# Side-chain swaps in a minibinder for an XRE family regulator

The target is an XRE family transcriptional regulator from Bacillota, possibly just one domain of it.

Target sequence: MRLPLHLKWSGPREYDLDDPADRRRVYEIVLREGRSEDVRTYIDPGQLLTMWKELVLPANVRAAWRDYFVLKRGIDPEAPRGGV

Starting binder: DLKKQIKSYFIIFELLLDEMKEESDDSFAKKIYKKYRKKKKKLGKKADSKGVNLEVIVIQLKIPIYKLVEKLRKVRKRKKERKKRKKKN

Co-folded model of the target and the binder:
Amino acid sequence: MRLPLHLKWSGPREYDLDDPADRRRVYEIVLREGRSEDVRTYIDPGQLLTMWKELVLPANVRAAWRDYFVLKRGIDPEAPRGGV
Amino acid sequence: DLKKQIKSYFIIFELLLDEMKEESDDSFAKKIYKKYRKKKKKLGKKADSKGVNLEVIVIQLKIPIYKLVEKLRKVRKRKKERKKRKKKN
């Protein structure tokens, strides 16, 4: 897939969302630079939670979106996953 | 960076307002949407003002965001319960 110019104005804009590294890059770009419409278009909440700890985000951006997930979904993406 | 954090909170605020607007056939939800849209607009102007303390803006954004989530949850719960009662009638 190709990201629009307002999200990525330099370098490659084409990403393979089946590639986990590319999917993480798209999510990082959208969370850091996106508007509300971009978040709704590109971010799947379930996928975001599965990759959350692997995302590289500025600490303040990461904190704001963590608050959103705790409040909205009752799930803290920073919490350890009890697999049982 | 406080500026990036503030940007993220404004996006979150807008996402929550969009969800409340989806509930606007409910009169309470419509009232809350209008109130909180005005709050977001005022905070946007404050955040753009000269000499503003950005730490204060972060705190002032968190409060209405937390309240809006709670109000949205309440609206959706009441609408779900009303639909169940209408099915039984």

Every structure and effect described here is a prediction, with no binding measurements behind it.

## p.Leu2Phe/p.Ser8Thr/p.Tyr9Lys/p.Ile65Val

Problem: The template, meaning the best binder so far, is initially the starting design. Its Tyr9 rests on target Ala64 and hydrogen-bonds to Asp67. Its Leu2 grazes target Asn60, Ser8 brushes the patch around Trp65, and Ile65 skims Leu71. What happens when all four change?

Solution: The mutant ranks far lower and has no reliable docked position. Losing the tyrosine may matter, but four simultaneous swaps obscure the cause.

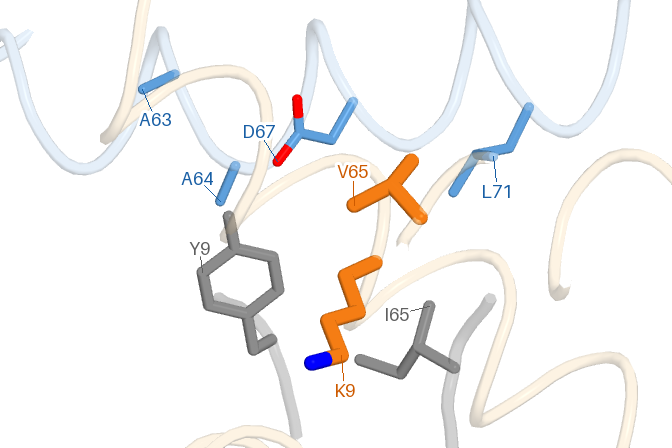
Swaps p.Tyr9Lys/p.Ile65Val are overlaid on the template's pose near target Ala64, Asp67 and Leu71, with old side chains gray, new ones orange and target residues blue. Here and below, any dashes link polar atoms that lie close in one sampled model; the description keeps to bonds found in a majority of the models.

## p.Glu19Asp

Problem: Glu19, on binder helix 1, forms a salt bridge with target Lys72. Does a shorter acid serve?

Solution: The swap is predicted to be harmless but no gain, so the template stays. Asp19 keeps the bridge, perhaps because lysine is flexible enough to meet it.

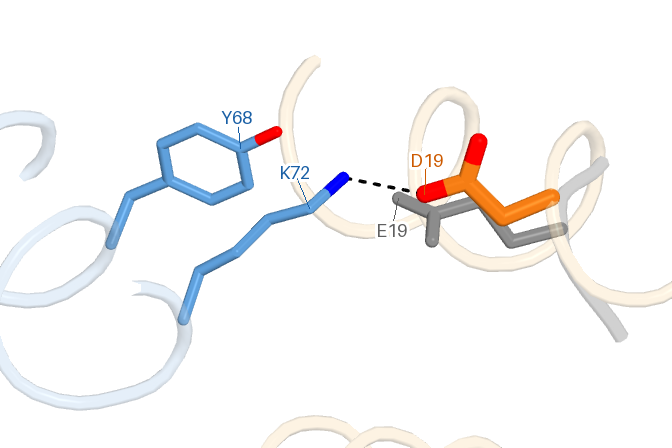
Swap p.Glu19Asp is shown beside target Tyr68 and Lys72.

## p.Glu19Tyr

Problem: What if an aromatic ring replaces the binder's acid facing target Lys72?

Solution: This is predicted to destabilize the complex greatly. No convincing pose emerges; tyrosine lacks the charge for a salt bridge, and its bulk may also interfere.

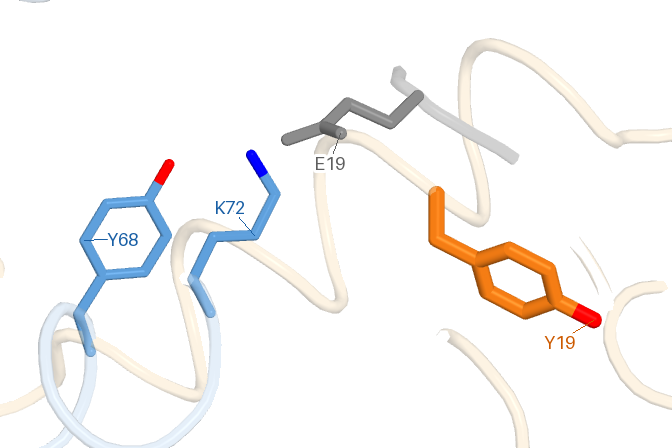
Swap p.Glu19Tyr is overlaid on the template's pose near target Tyr68 and Lys72.

## p.Tyr9Phe

Problem: Binder Tyr9, in helix 1, lies against target Ala64 and hydrogen-bonds to Asp67. What does removing its hydroxyl do?

Solution: The mutant is far inferior by the score. Its placement becomes uncertain, suggesting that the bond to Asp67 is an anchor a bare ring cannot replace.

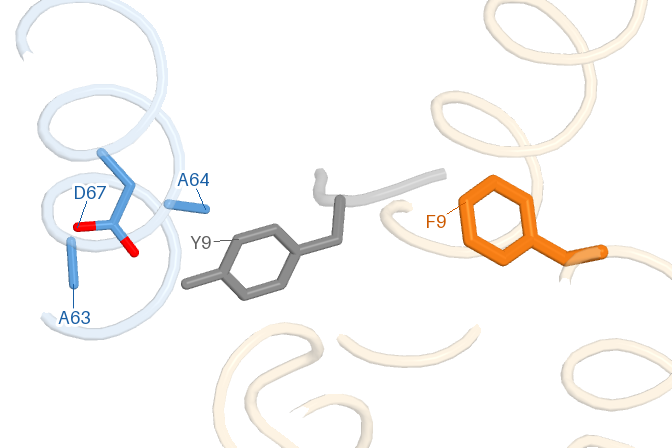
Swap p.Tyr9Phe is overlaid on the template's pose near target Ala64 and Asp67.

## p.Asp1Ala/p.Leu2Ala/p.Lys4Gln/p.Glu19Ala

Problem: Binder Asp1 makes a backbone hydrogen bond with target Asn60, Leu2 and Lys4 lightly touch Asn60 and Val61 respectively, and Glu19 pairs with Lys72. How does this combination fare?

Solution: It ranks lower, again without a dependable pose. Removing the acid at 19 is a plausible cause, though the other swaps may contribute.

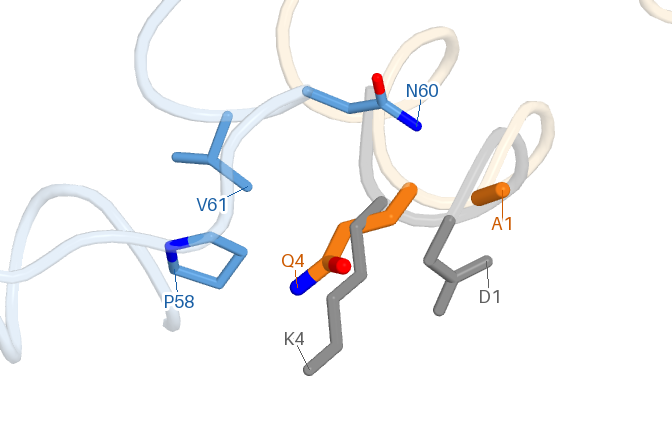
Swaps p.Asp1Ala/p.Lys4Gln are shown near target Pro58, Asn60 and Val61.

## p.Ile11Val

Problem: Ile11, in binder helix 1, sits against target Arg35, Ser36 and Trp65. What follows from trimming one carbon?

Solution: The swap is predicted to stabilize the complex, and this mutant becomes the template. Val11 retains only the Trp65 contact. The smaller branch may fit more easily beside the target's loop, though the contacts alone do not explain the gain.

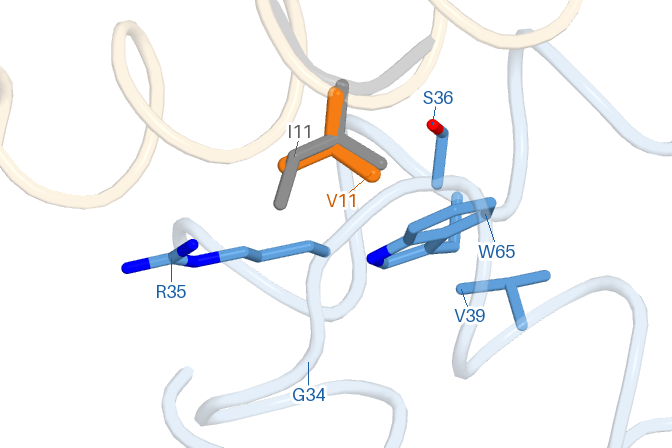
Swap p.Ile11Val is shown near target Arg35, Ser36 and Trp65.

## p.Lys4Met

Problem: Lys4, early in binder helix 1, hardly reaches target Val61. How does an uncharged chain of similar length compare?

Solution: Methionine is superior by the score and is carried forward. It nestles against target Pro58 and Val61, whose nonpolar surfaces probably suit it better than they suit a charged amine.

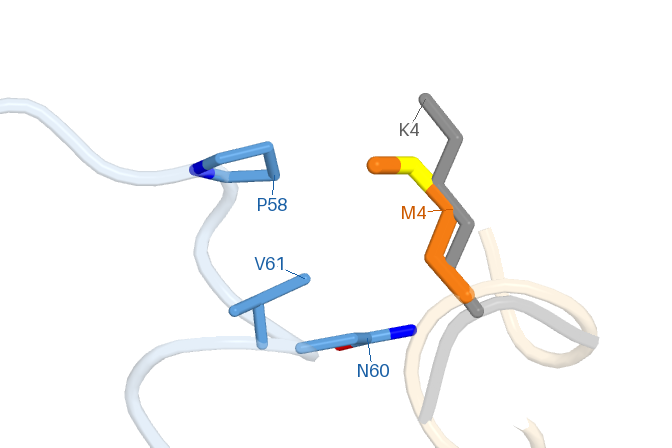
Swap p.Lys4Met is shown near target Pro58 and Val61.

## p.Ile65Leu

Problem: Ile65, on binder helix 3, just brushes target Leu71. Does moving its branch matter?

Solution: The ranking is essentially unchanged, and isoleucine stays. Leu65 makes no lasting target contact, so the original touch probably contributes little.

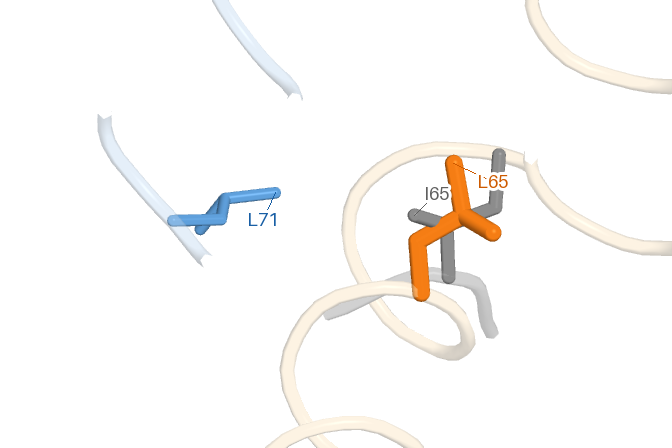
Swap p.Ile65Leu is shown near target Leu71.

## p.Tyr66Arg

Problem: Tyr66, also on binder helix 3, leans on target Leu71. What does arginine do here?

Solution: The swap is predicted to be helpful and joins the template. Arg66 still lies against Leu71, presumably through its hydrocarbon stem. No new contact accounts for the improvement.

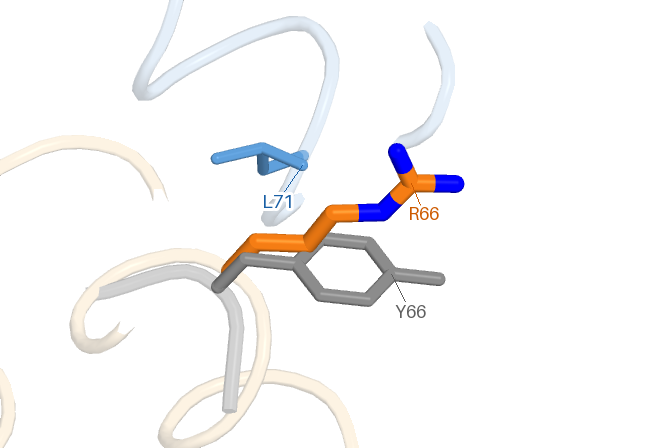
Swap p.Tyr66Arg is shown beside target Leu71.

## p.Tyr36Phe

Problem: Tyr36, in binder helix 2, has no stable contact with the target. Does its hydroxyl count?

Solution: The mutant ranks about level and is not adopted. Phe36 also stays off the interface. Binder Arg73 gains a hydrogen bond to the backbone of target Lys72, without evident benefit.

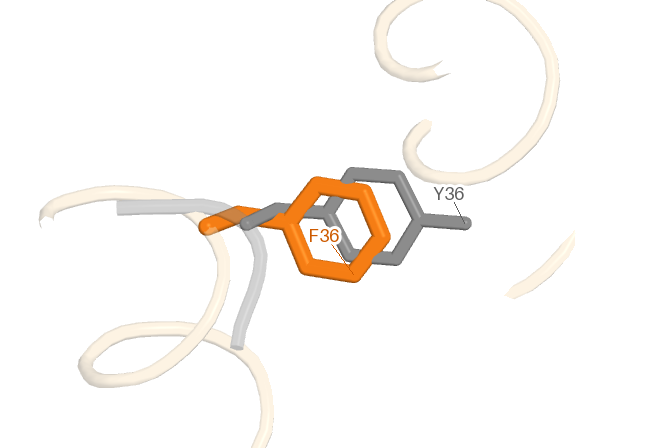
Swap p.Tyr36Phe is shown with no target residue close enough to draw.

## p.Glu19Asp

Problem: The template now carries Met4, Val11 and Arg66, and its Glu19 still pairs with target Lys72. How does aspartate fare in this setting?

Solution: Here it is predicted to be harmful, so glutamate remains. The bridge survives, and binder Arg73 gains a bond to the Lys72 backbone, leaving the drop unexplained by contacts. A swap's effect can evidently depend on its background.

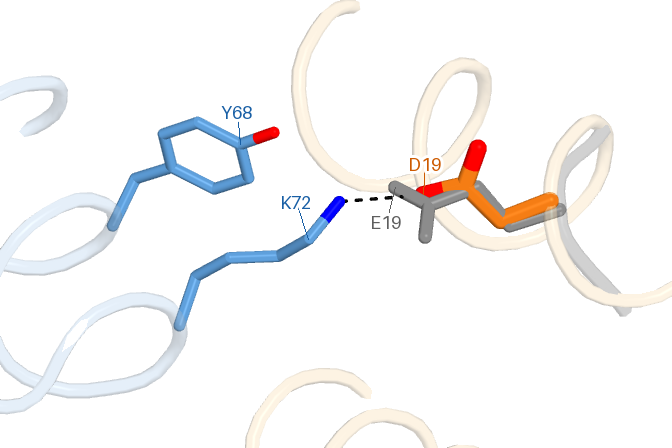
Swap p.Glu19Asp is shown near target Tyr68 and Lys72.

## p.Asp1Glu/p.Asp18Ser/p.Lys62Arg/p.Arg73Trp

Problem: Binder Asp1 has its backbone bond with target Asn60, and Asp18 contacts Arg40 through packing and a salt bridge. On binder helix 3, Lys62 pairs with target Asp67 and Arg73 hydrogen-bonds to Leu71's backbone. What do these swaps do together?

Solution: The mutant is inferior by the score. Glu1 and Arg62 preserve their interactions, but Ser18 only grazes Arg40 and Trp73 loses steady contact. Either lost polar link could be responsible.

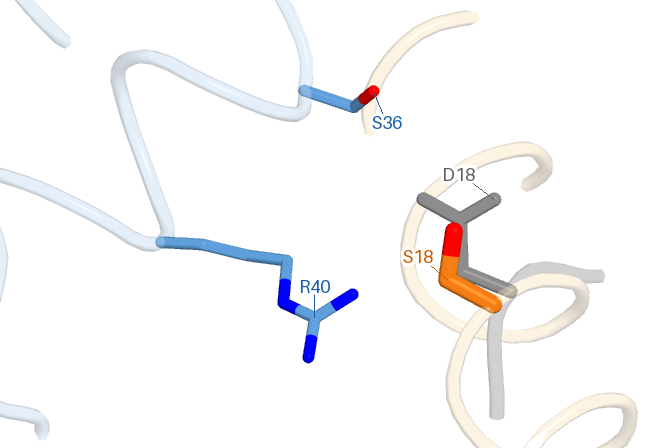
Swap p.Asp18Ser is shown near target Ser36 and Arg40.

## p.Glu14Gln

Problem: Glu14, in binder helix 1, rests on target Ser36. What happens without its charge?

Solution: The swap is predicted to be neutral and is left out. Gln14 keeps the contact, which apparently needs no charge. New links from binder Glu22 to target Arg40 and from binder Arg73 to the Lys72 backbone bring no net gain.

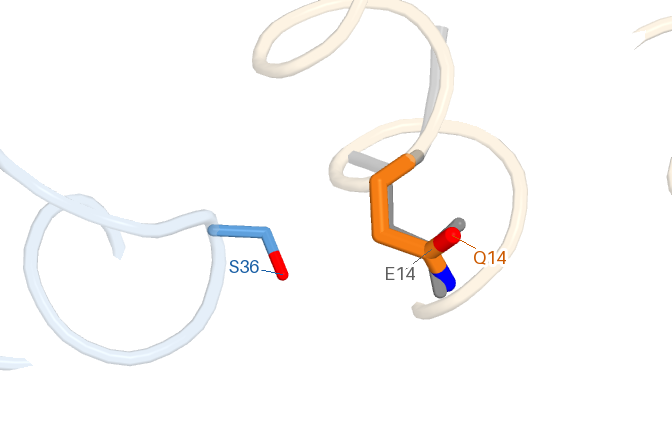
Swap p.Glu14Gln is shown beside target Ser36.

## p.Asp1Ser/p.Gln5Arg/p.Met20Val/p.Ser24Lys

Problem: Binder Asp1 and Gln5 meet target Asn60, through a backbone hydrogen bond and packing respectively. Binder Met20, in helix 1, and Ser24, in a loop, make no persistent target contact. How does this set compare?

Solution: It ranks higher, and all four swaps enter the template. Ser1 and Arg5 keep the Asn60 contacts, while Val20 and Lys24 remain uninvolved. The contacts reveal no cause, and no single swap can be credited.

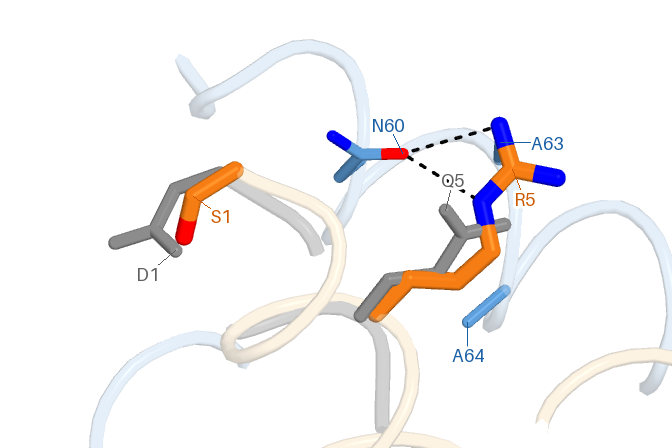
Swaps p.Asp1Ser/p.Gln5Arg are shown near target Asn60, Ala63 and Ala64.

## p.Lys62Arg

Problem: Binder Lys62 forms a salt bridge with target Asp67. Does the choice of base matter?

Solution: The two rank about equally, and lysine is retained. Arg62 keeps the bridge, suggesting that either positive group serves, although binder Val69 loses contact with target Lys72.

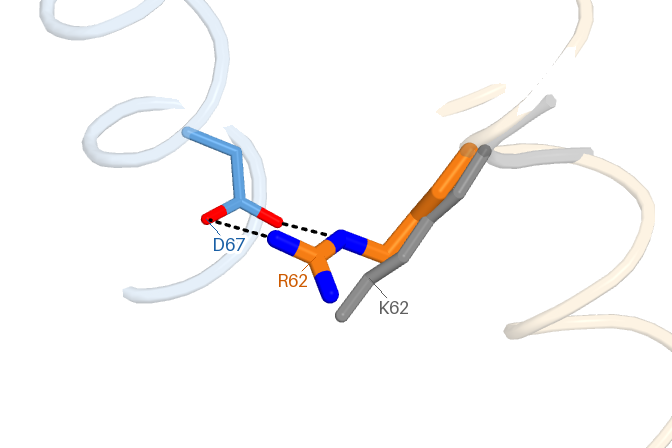
Swap p.Lys62Arg is shown beside target Asp67.

## p.Lys80Ala

Problem: Lys80, late in binder helix 3, does not steadily engage the target. What does shortening it do?

Solution: The swap is predicted to be harmless, but the template stands. Ala80 likewise lacks a target partner, which probably explains the indifference.

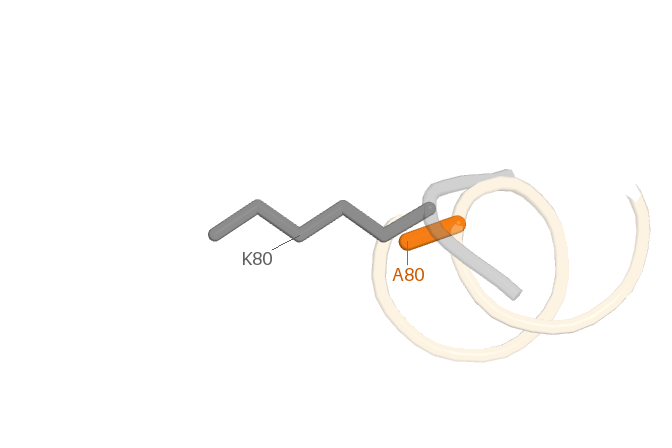
Swap p.Lys80Ala is shown without any nearby target residue.

## p.Asn53Ser

Problem: Asn53 lies in a binder loop and holds no regular target contact. How does serine compare?

Solution: The ranking hardly moves, so asparagine stays. Ser53 remains off the interface, and an added contact between binder Val11 and target Arg35 gives no apparent advantage.

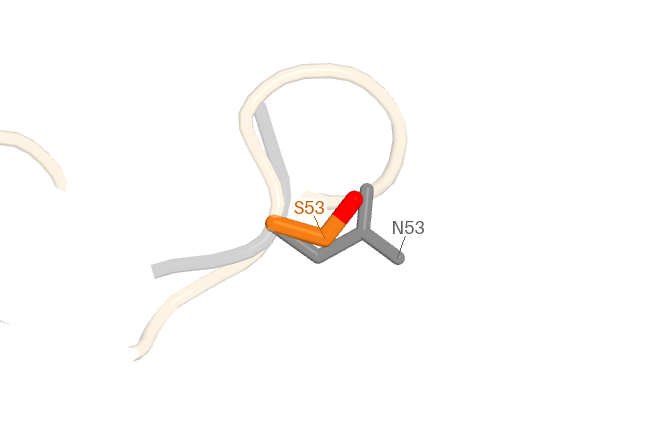
Swap p.Asn53Ser is shown with no target residue in range.

## p.Val11Ile/p.Glu14Gln/p.Glu19Asp/p.Lys62Arg

Problem: Binder Val11 touches target Trp65, Glu14 touches Ser36, and Glu19 and Lys62 pair with Lys72 and Asp67 respectively. What is the sum of four conservative swaps?

Solution: They are predicted to destabilize the complex and are discarded. All four contacts persist and Ile11 adds target Arg35, but binder Leu16 slips off Lys72. Earlier single swaps make Ile11 and Asp19 the likelier causes, though neither is isolated here.

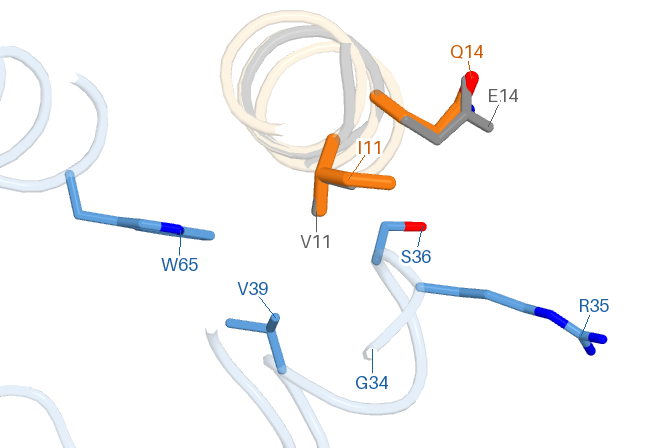
Swaps p.Val11Ile/p.Glu14Gln are shown near target Arg35, Ser36 and Trp65.

## The resulting design

The best design carries p.Asp1Ser/p.Lys4Met/p.Gln5Arg/p.Ile11Val/p.Met20Val/p.Ser24Lys/p.Tyr66Arg. It ranks far higher than the start, and its interface is predicted with confidence.

Final binder: SLKMRIKSYFVIFELLLDEVKEEKDDSFAKKIYKKYRKKKKKLGKKADSKGVNLEVIVIQLKIPIRKLVEKLRKVRKRKKERKKRKKKN

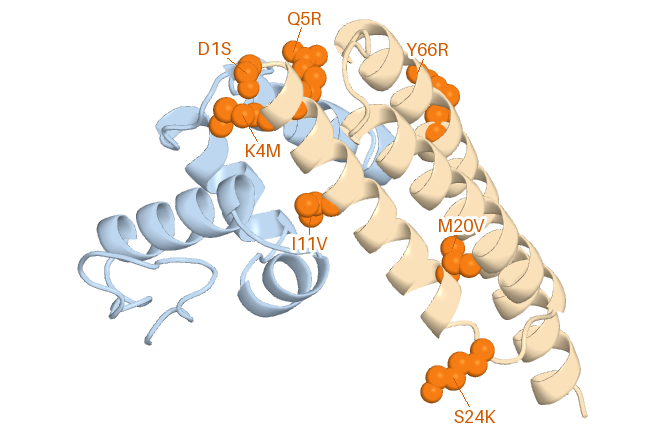
The whole final complex shows the target in pale blue, the binder in pale orange and side chains that differ from the start as orange spheres.

## What this target wants

The predictions favor a nonpolar face on binder helix 1, with methionine at 4 against target Pro58 and Val61 and compact valine at 11 against Trp65. Binder Ile12, Leu15 and Leu16, never varied, cover target Val39, Ala64, Trp65 and Tyr68.

Around that face, they favor tyrosine at binder position 9 for target Asp67 and an acid at 19, preferably glutamate, for Lys72. Binder Lys7 pairs with target Glu33, while Asp18 finally hydrogen-bonds to Ser36 and rests on Arg40. On helix 3, either lysine or arginine at 62 suits target Asp67, and arginine at 66 outranks tyrosine beside Leu71.

The predictions argue against removing the binder's Tyr9 hydroxyl, replacing the acid at 19 with an uncharged residue, or restoring isoleucine at 11. More tentatively, they discourage giving up binder Asp18 and Arg73 together.